Designing a minibinder for an archaeal immunity protein domain

How does a small protein hold on to a surface where greasy side chains, charged groups and exposed backbone sit side by side? Covering the greasy parts is favorable, but every polar group buried along the way gives up water and needs a new partner. That is the problem posed by this patch of strands and loops on an Immunity protein 40 domain-containing protein from Euryarchaeota.

Target sequence: MNRKYGFPSYFPEILLEKAVDLKEIGIYNYAWKSDESIATVEFLANNGFIILGGDVFSLNNEVIESTGDSWYFESENIREKATIDESKEQAVSYIEKYAKKNTDEEYIYSIVFEASK

Starting binder, 69 residues: MRFSYDVFVILEKLDNGKYKATIYDEDEDEPLIAEANVRIGDEKVYMHVEYDGFSFNLYVPREDAIIYQ

Predicted complex (target, then binder):
């Protein structure tokens, strides 16, 4: 499989295989269900990427719709490992809380990230 | 509304540290005017856009953004 949208070439194939490609709704990114999105966040953070934020979509009967819900990470010091760990923790917490409160629908989560250099 | 796609943006810094974002999408007759948290990188401009109770993340190539402080 070809990694798109700025994902590193070494991104795990098992996660990529579970991705929903958002291009069909005009978005150049992948999204995952909660468990896989958390694994994606953890993988990226462990490999030196800061998690800048993410967006929540509903997926019902193969129809993808934006929920209008998102998070973003506020920090001016994005180059430090502690900052990367904070961005990871915020993302994981947001996804876990969102998934727990919204058990009646299937949600998928896109991740926005950047190399810390 | 699209994320991380071909749009042109004008960003005007506000007194509260956020930006007024005017987002032009060729598929829309009117630009989206919203407030955003902005991070300016070397090659990209990242935005967390807040509009009418909705929010979403967007980034564009630096050349597709005009930024006023």

Every structure and binding effect described here is predicted by computer, not measured. Each step makes two edits to the incumbent, the best design so far, and is judged against it. Residues belong to the binder unless marked as the target's.

1. Q: What happens with R2T in the N-terminal loop and R39L in strand 3?

A: Predicted affinity falls sharply, and no reliable binding pose emerges. Arg2 only grazes the target, but Arg39 packs against the target's Leu52 and Ile78 and hydrogen-bonds to its Ser75 backbone. Leucine cannot supply that bond, which may contribute to the loss.

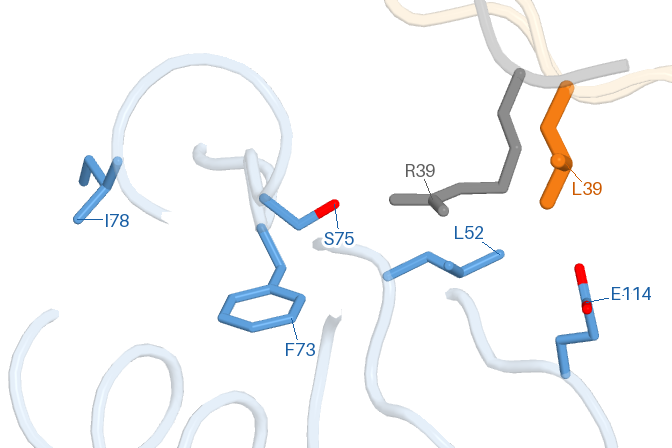
R39L near the target's Leu52, Ser75 and Ile78, with the old side chain gray, the new one orange and target residues blue. The close-ups each come from a single predicted structure, whose polar contacts are dashed; the text follows the consensus of the predictions, so the two can differ.

2. Q: How does R39I fare alongside F56Y in strand 5?

A: The pair is expected to hurt badly. There is no trustworthy pose to inspect. Phe56 only brushes the target's Asp55 and Ser70, so suspicion falls on trading arginine's long reach and polar tip for a short, greasy branch.

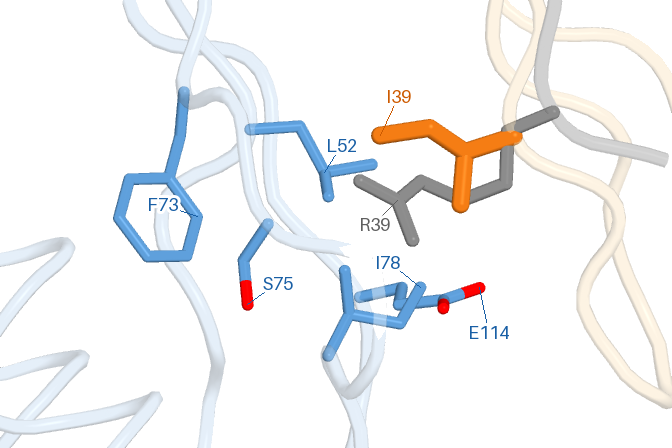
R39I with the target's Leu52, Ser75 and Ile78.

3. Q: What about Y5A in the N-terminal loop with N57S in strand 5?

A: Predicted affinity falls. Ala5 still packs on the target's Tyr28, as Tyr5 does. Ser57 keeps asparagine's hydrogen bonds to the target's Asp55, but loses those to its Gly54 and Trp71 backbone, along with packing on its Val112. A short hydroxyl probably cannot bridge as many partners as an amide.

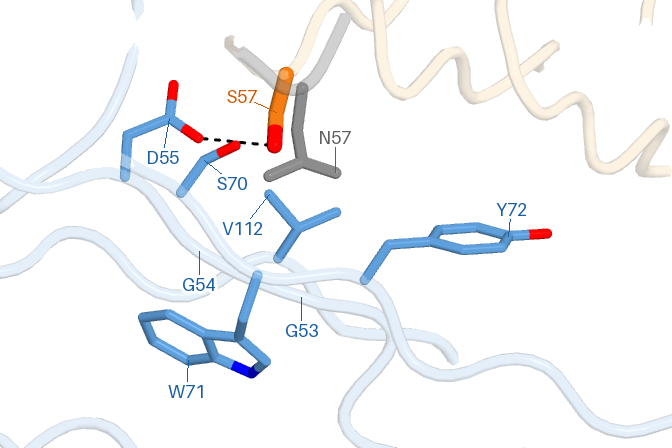
N57S among the target's Gly54, Asp55, Trp71 and Val112.

4. Q: What comes of R2E together with F54M in strand 5?

A: Predicted affinity rises, and both edits enter the incumbent. Where Arg2 skims the target's Ile25 and Gly26, Glu2 makes a backbone-to-backbone hydrogen bond with the target's Tyr5. Met54 packs on the target's Gly68 just as phenylalanine does, while Phe3 loses contact with the target's Ile27. A better-seated loop is a plausible cause, though either edit could be responsible.

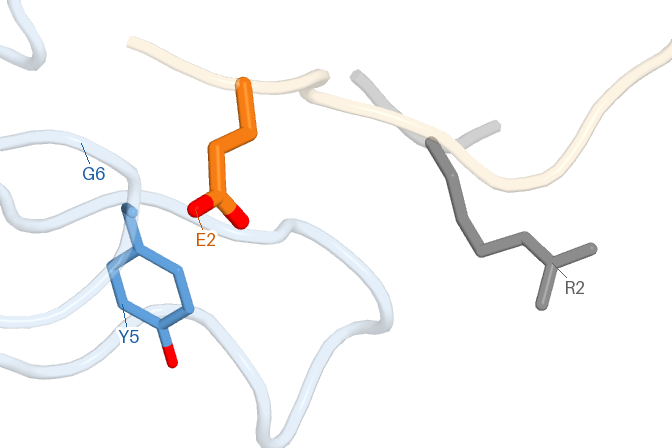
R2E by the target's Tyr5 and Gly6, with the old binder laid onto the new pose.

5. Q: How does the N-terminal loop respond to E2P and D6H?

A: These edits are expected to hurt. Pro2 loses the backbone bond to the target's Tyr5, which may reflect proline's rigid ring and missing backbone NH. His6 packs on and hydrogen-bonds to the target's Tyr28, which Asp6 hardly reaches, and Tyr59 gains contacts too. Those additions apparently do not cover the cost.

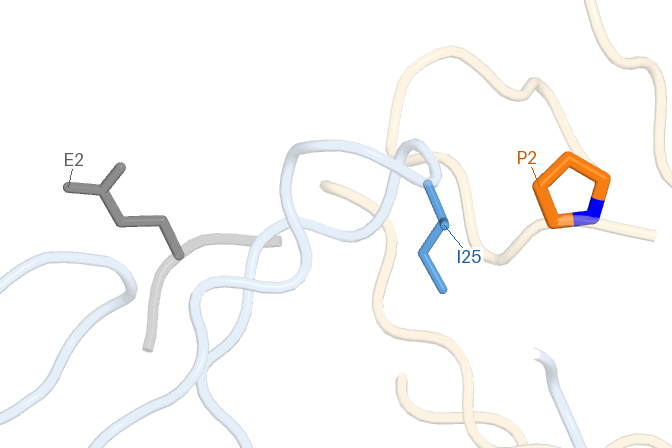
E2P near the target's Ile25, with the old binder laid onto the new pose.

6. Q: And if D6H is paired with M1G?

A: Predicted affinity drops steeply, leaving no dependable pose. In the incumbent, Met1 lies against the target's Val112 and Phe113. Glycine has no side chain to cover that hydrophobic patch, so the chain's end may lose an anchor.

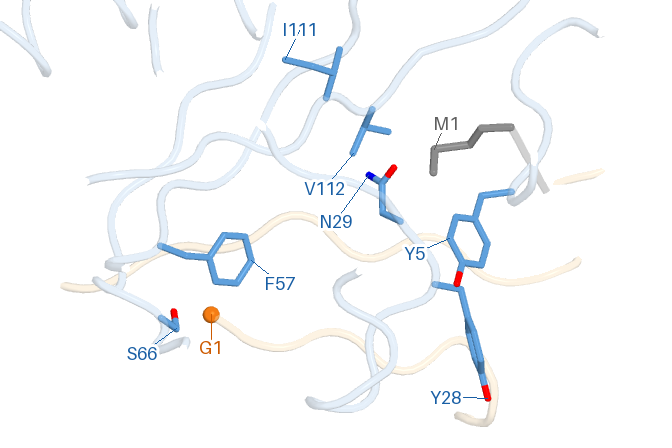
M1G overlaid on the earlier pose, near the target's Tyr28, Asn29 and Val112.

7. Q: What do F3Q in the N-terminal loop and A34G in strand 3 do?

A: They are expected to hurt a great deal, and the modelled binder finds no convincing position. Glutamine replaces a ring that packs on the target's Tyr28. Ala34 has no steady target contact, but glycine tends to destabilize strands, so either packing or folding could be at fault.

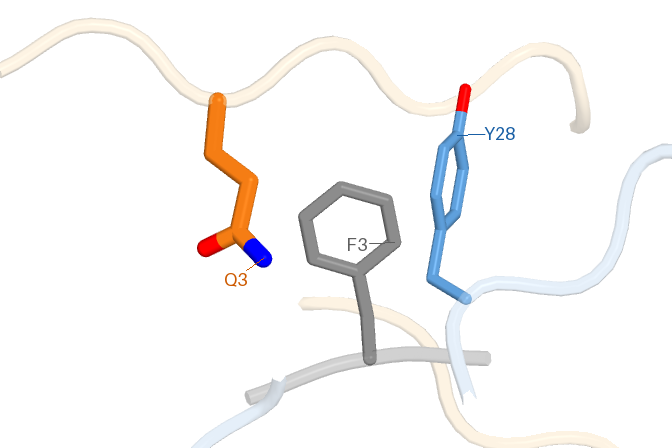
F3Q overlaid on the earlier pose, beside the target's Tyr28.

8. Q: What if R39I comes with H48T in strand 4?

A: The result is a large fall in predicted affinity, with no reliable pose. In this incumbent, Arg39 forms a salt bridge with the target's Glu114, while His48 hydrogen-bonds to the target's Ser70 and packs on its Tyr72. Isoleucine has no charge, and threonine lacks histidine's reach and flat face.

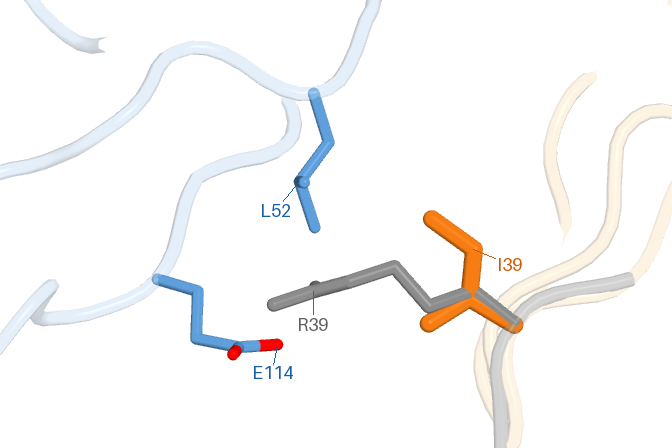
R39I overlaid on the earlier pose, with the target's Leu52 and Glu114.

9. Q: How do Y46D in strand 4 and S55G in strand 5 turn out?

A: Predicted affinity plunges, and the pose becomes uncertain. Tyr46 covers the target's Leu52 and Val112, a likely poor home for a carboxylate. Ser55 pairs with the backbone of the target's Gly68 and hydrogen-bonds to its Ser70. Glycine removes the hydroxyl and may loosen the strand.

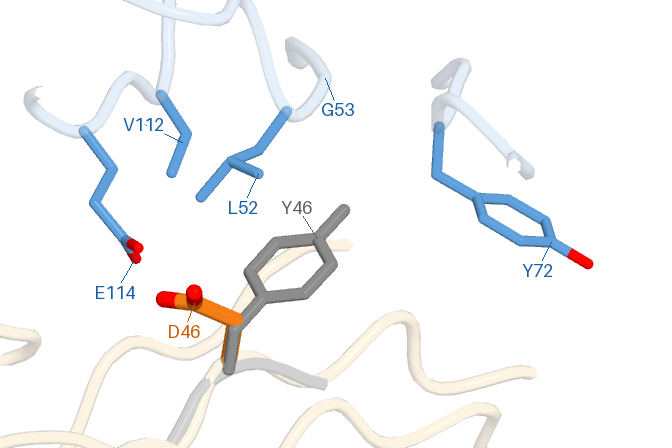
Y46D overlaid on the earlier pose, among the target's Leu52, Tyr72, Val112 and Glu114.

10. Q: What is the effect of E2A combined with N57S?

A: The combination is expected to hurt severely. Ser57 again keeps only its bonds to the target's Asp55, and Ala2 loses steady contact with the target. Alanine could make the same backbone bond as Glu2, so the side chain may influence how this loop sits.

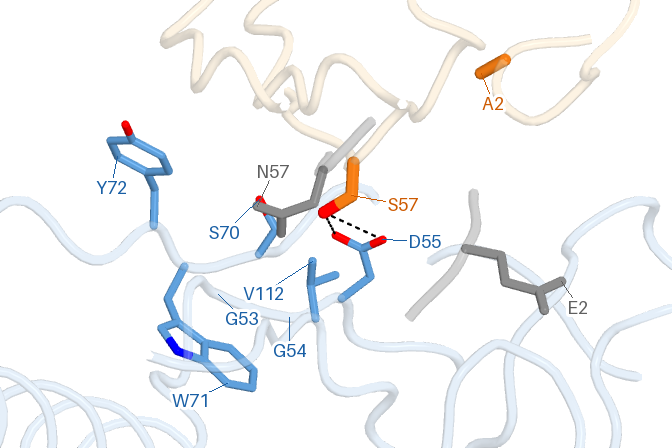
N57S, made together with E2A, near the target's Gly54, Asp55 and Trp71.

11. Q: And N57S with S4L in the N-terminal loop?

A: Predicted affinity falls a long way. Ser4 makes a backbone-to-backbone bond with the target's Tyr28, which Leu4 merely grazes, and Ser57 sheds the same contacts as before. In all three N57S variants, Tyr46 gains packing on the target's Tyr72, apparently too little to compensate.

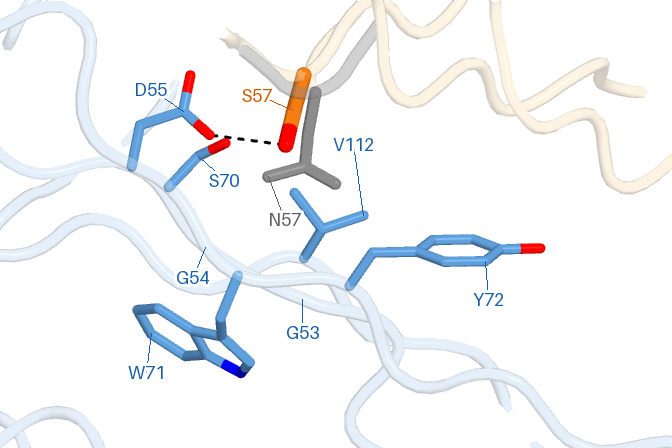
N57S with the target's Gly54, Asp55, Ser70 and Trp71.

12. Q: What follows from D6H plus Y46F?

A: This pair is expected to help, and it is carried forward. His6 packs on the target's Tyr28. Phe46 gives up tyrosine's hydrogen bond to the target's Leu52 backbone, but keeps packing on its Leu52 and Val112 and adds its Tyr72. Nearby, Tyr59 gains packing on the target's Leu52 and Glu114, and Glu2 on the target's Gly6. The ring at 46 seems to matter more than the hydroxyl, and the losses in steps 5 and 6 may owe more to histidine's partner edits.

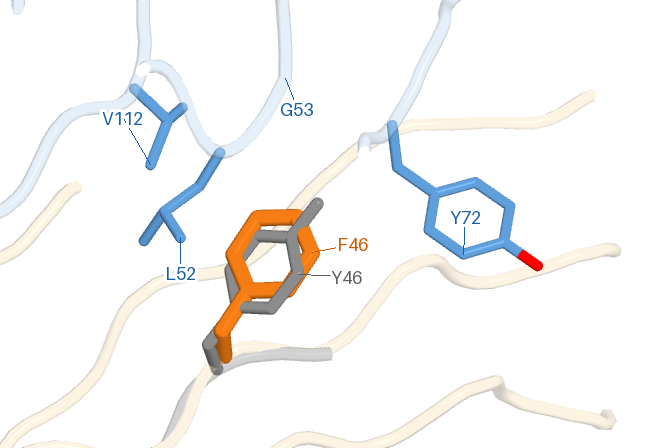
Y46F among the target's Leu52, Tyr72 and Val112.

13. Q: What about Y51K in strand 4 and A65V in strand 6?

A: Predicted affinity falls heavily. Neither position steadily touches the target, before or after, yet Met1 leaves the target's Val112 and Glu2 loses its hold on the target's Tyr5. Local contacts do not explain this, and an indirect effect through the fold is only a guess.

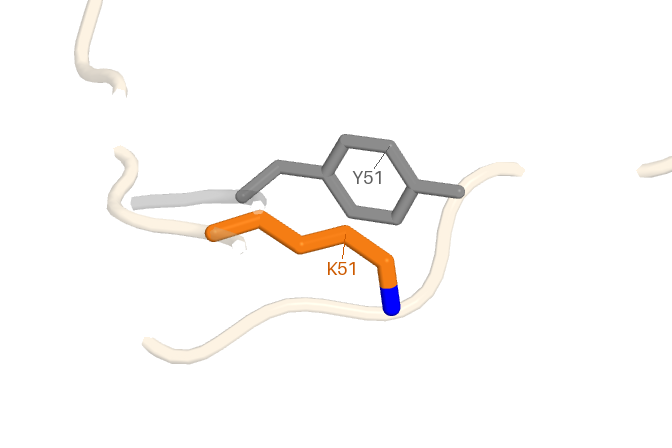
Y51K, with no target residue close enough to be drawn.

14. Q: How do R39H and F46I perform together?

A: They are expected to hurt greatly, and no credible pose remains. Histidine is shorter than arginine and usually neutral, a poor substitute in the salt bridge to the target's Glu114. Isoleucine stays hydrophobic but may not span the target's Leu52, Tyr72 and Val112 as the ring does.

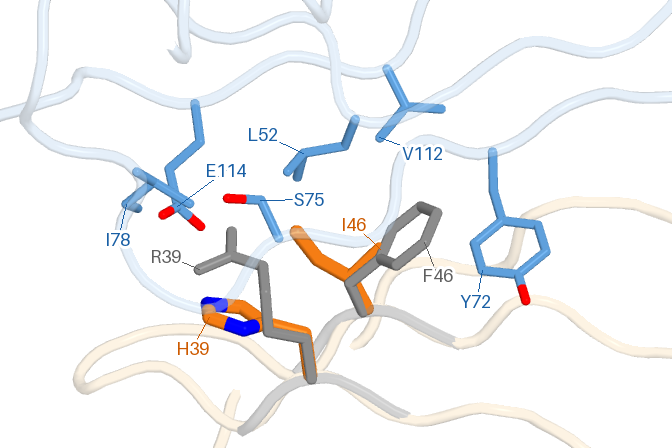
R39H and F46I overlaid on the earlier pose, with the target's Leu52, Tyr72, Val112 and Glu114.

15. Q: What do E2M and H48Y bring?

A: A steep decline in predicted affinity follows, again without a settled pose. Methionine replaces the glutamate resting on the target's Tyr5 and Gly6. Tyrosine keeps a ring at 48, but its longer reach may not suit histidine's bond to the target's Ser70.

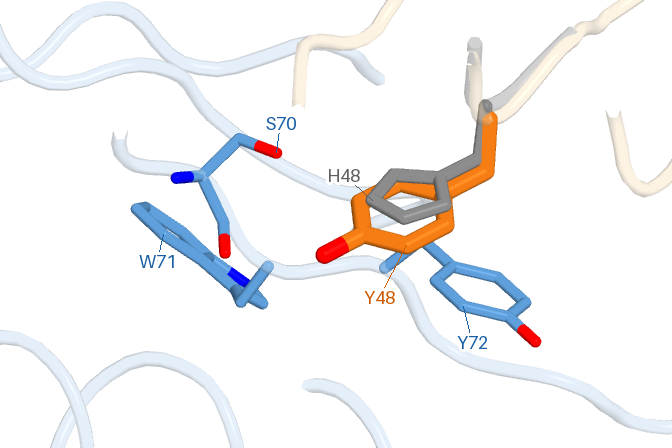
H48Y overlaid on the earlier pose, by the target's Ser70, Trp71 and Tyr72.

16. Q: Where does M1G lead when joined by D64N in a later loop?

A: Predicted affinity goes down. Position 64 has no steady target contact either way. Gly1 loses methionine's packing on the target's Asn29, Val112 and Phe113, and its backbone bond moves from the target's Gly6 to its Tyr5. Glu2 loses packing and Ser4 its backbone bond, suggesting that Met1 holds the loop in register.

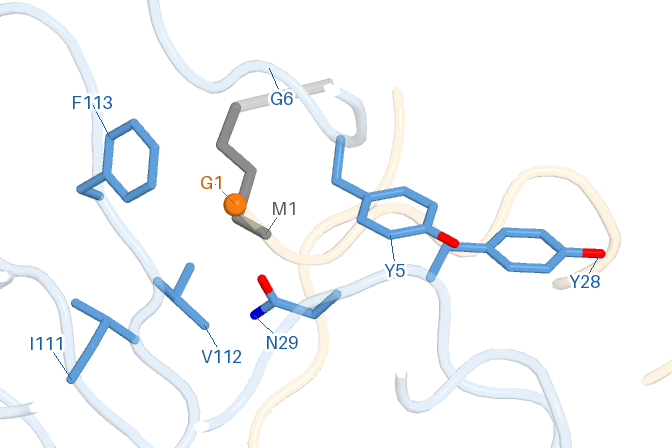
M1G near the target's Tyr5, Gly6, Asn29, Val112 and Phe113.

17. Q: What happens with S4N and, in strand 1, F8R?

A: Predicted affinity rises, and both edits join the incumbent. Asn4 keeps serine's backbone bond to the target's Tyr28, and position 8 has no steady target contact as either residue. The contacts leave this gain unexplained.

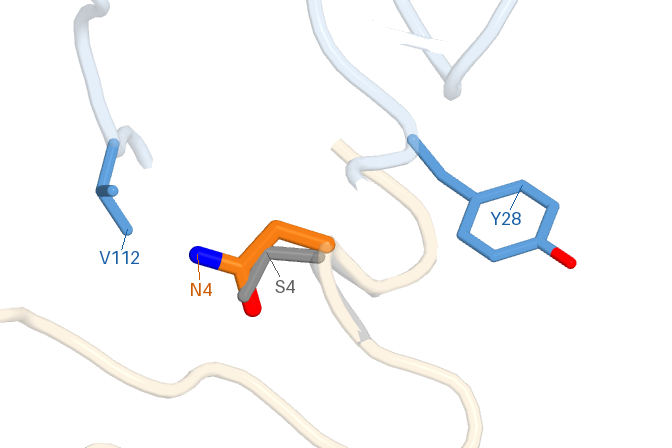
S4N near the target's Tyr28 and Val112.

18. Q: What results from H48W with Y59K in strand 5?

A: The edits are expected to hurt substantially. Trp48 still packs on the target's Tyr72 but loses the bond to its Ser70. Tyr59 covers the target's Leu52, Val112 and Glu114 and hydrogen-bonds to that glutamate, whereas Lys59 makes no steady contact despite its complementary charge. The pose shifts, and Met1 and Glu2 lose contacts as well.

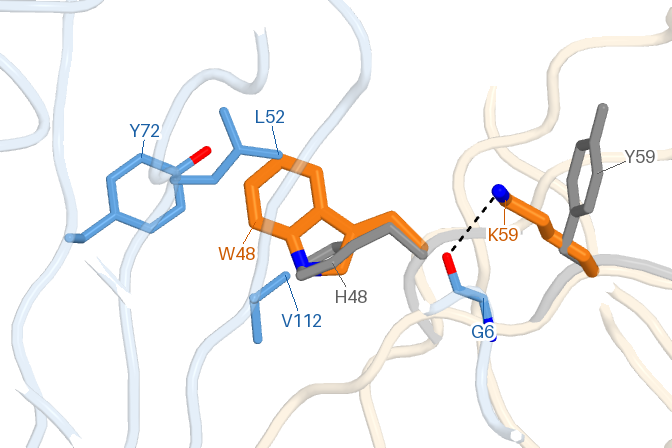
H48W and Y59K with the target's Leu52, Tyr72 and Val112, and the old binder laid onto the new pose.

The best design is the one from step 17, carrying R2E, S4N, D6H, F8R, Y46F and F54M. Its predicted affinity is far above the starting binder's, and its interface is modelled with confidence.

Final sequence: MEFNYHVRVILEKLDNGKYKATIYDEDEDEPLIAEANVRIGDEKVFMHVEYDGMSFNLYVPREDAIIYQ

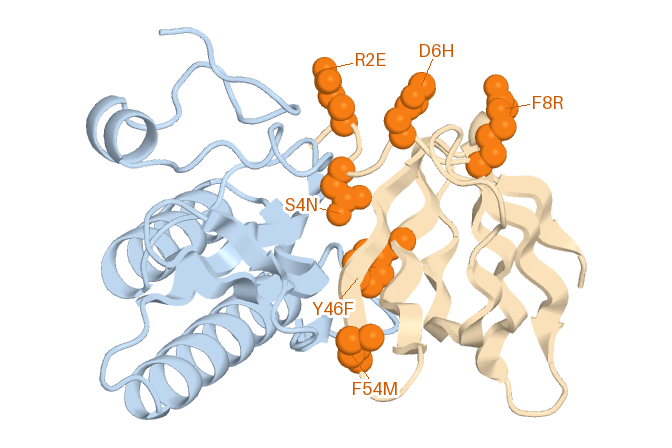
The final complex, with the target pale blue, the binder pale orange and side chains that differ from the start as orange spheres.

So what does this target want? Because edits come in pairs, single-position preferences are inferences. On the binder's strands, the predictions favor aromatic rings at 46 and 59 over the target's Leu52 and Val112, and a long, positive Arg39 reaching its Glu114. They also favor polar groups of the right size: Asn57 for the target's Asp55 and neighboring backbone, and His48 and Ser55 for its Ser70. Asn37 meets the target's Tyr72, and Met54 covers its Gly68.

In the N-terminal loop, the predictions favor hydrophobic Met1 on the target's Val112 and Phe113, with rings at 3 and 6 against its Tyr28. Glu2 and a small polar residue at 4 accompany backbone bonds to the target's Tyr5 and Tyr28.

The same predictions argue against shortening Met1, Arg39 or Asn57, resizing His48, putting charge in place of the rings at 46 and 59, and using proline at 2. They also warn against assuming that a position is free to change just because it does not touch the target.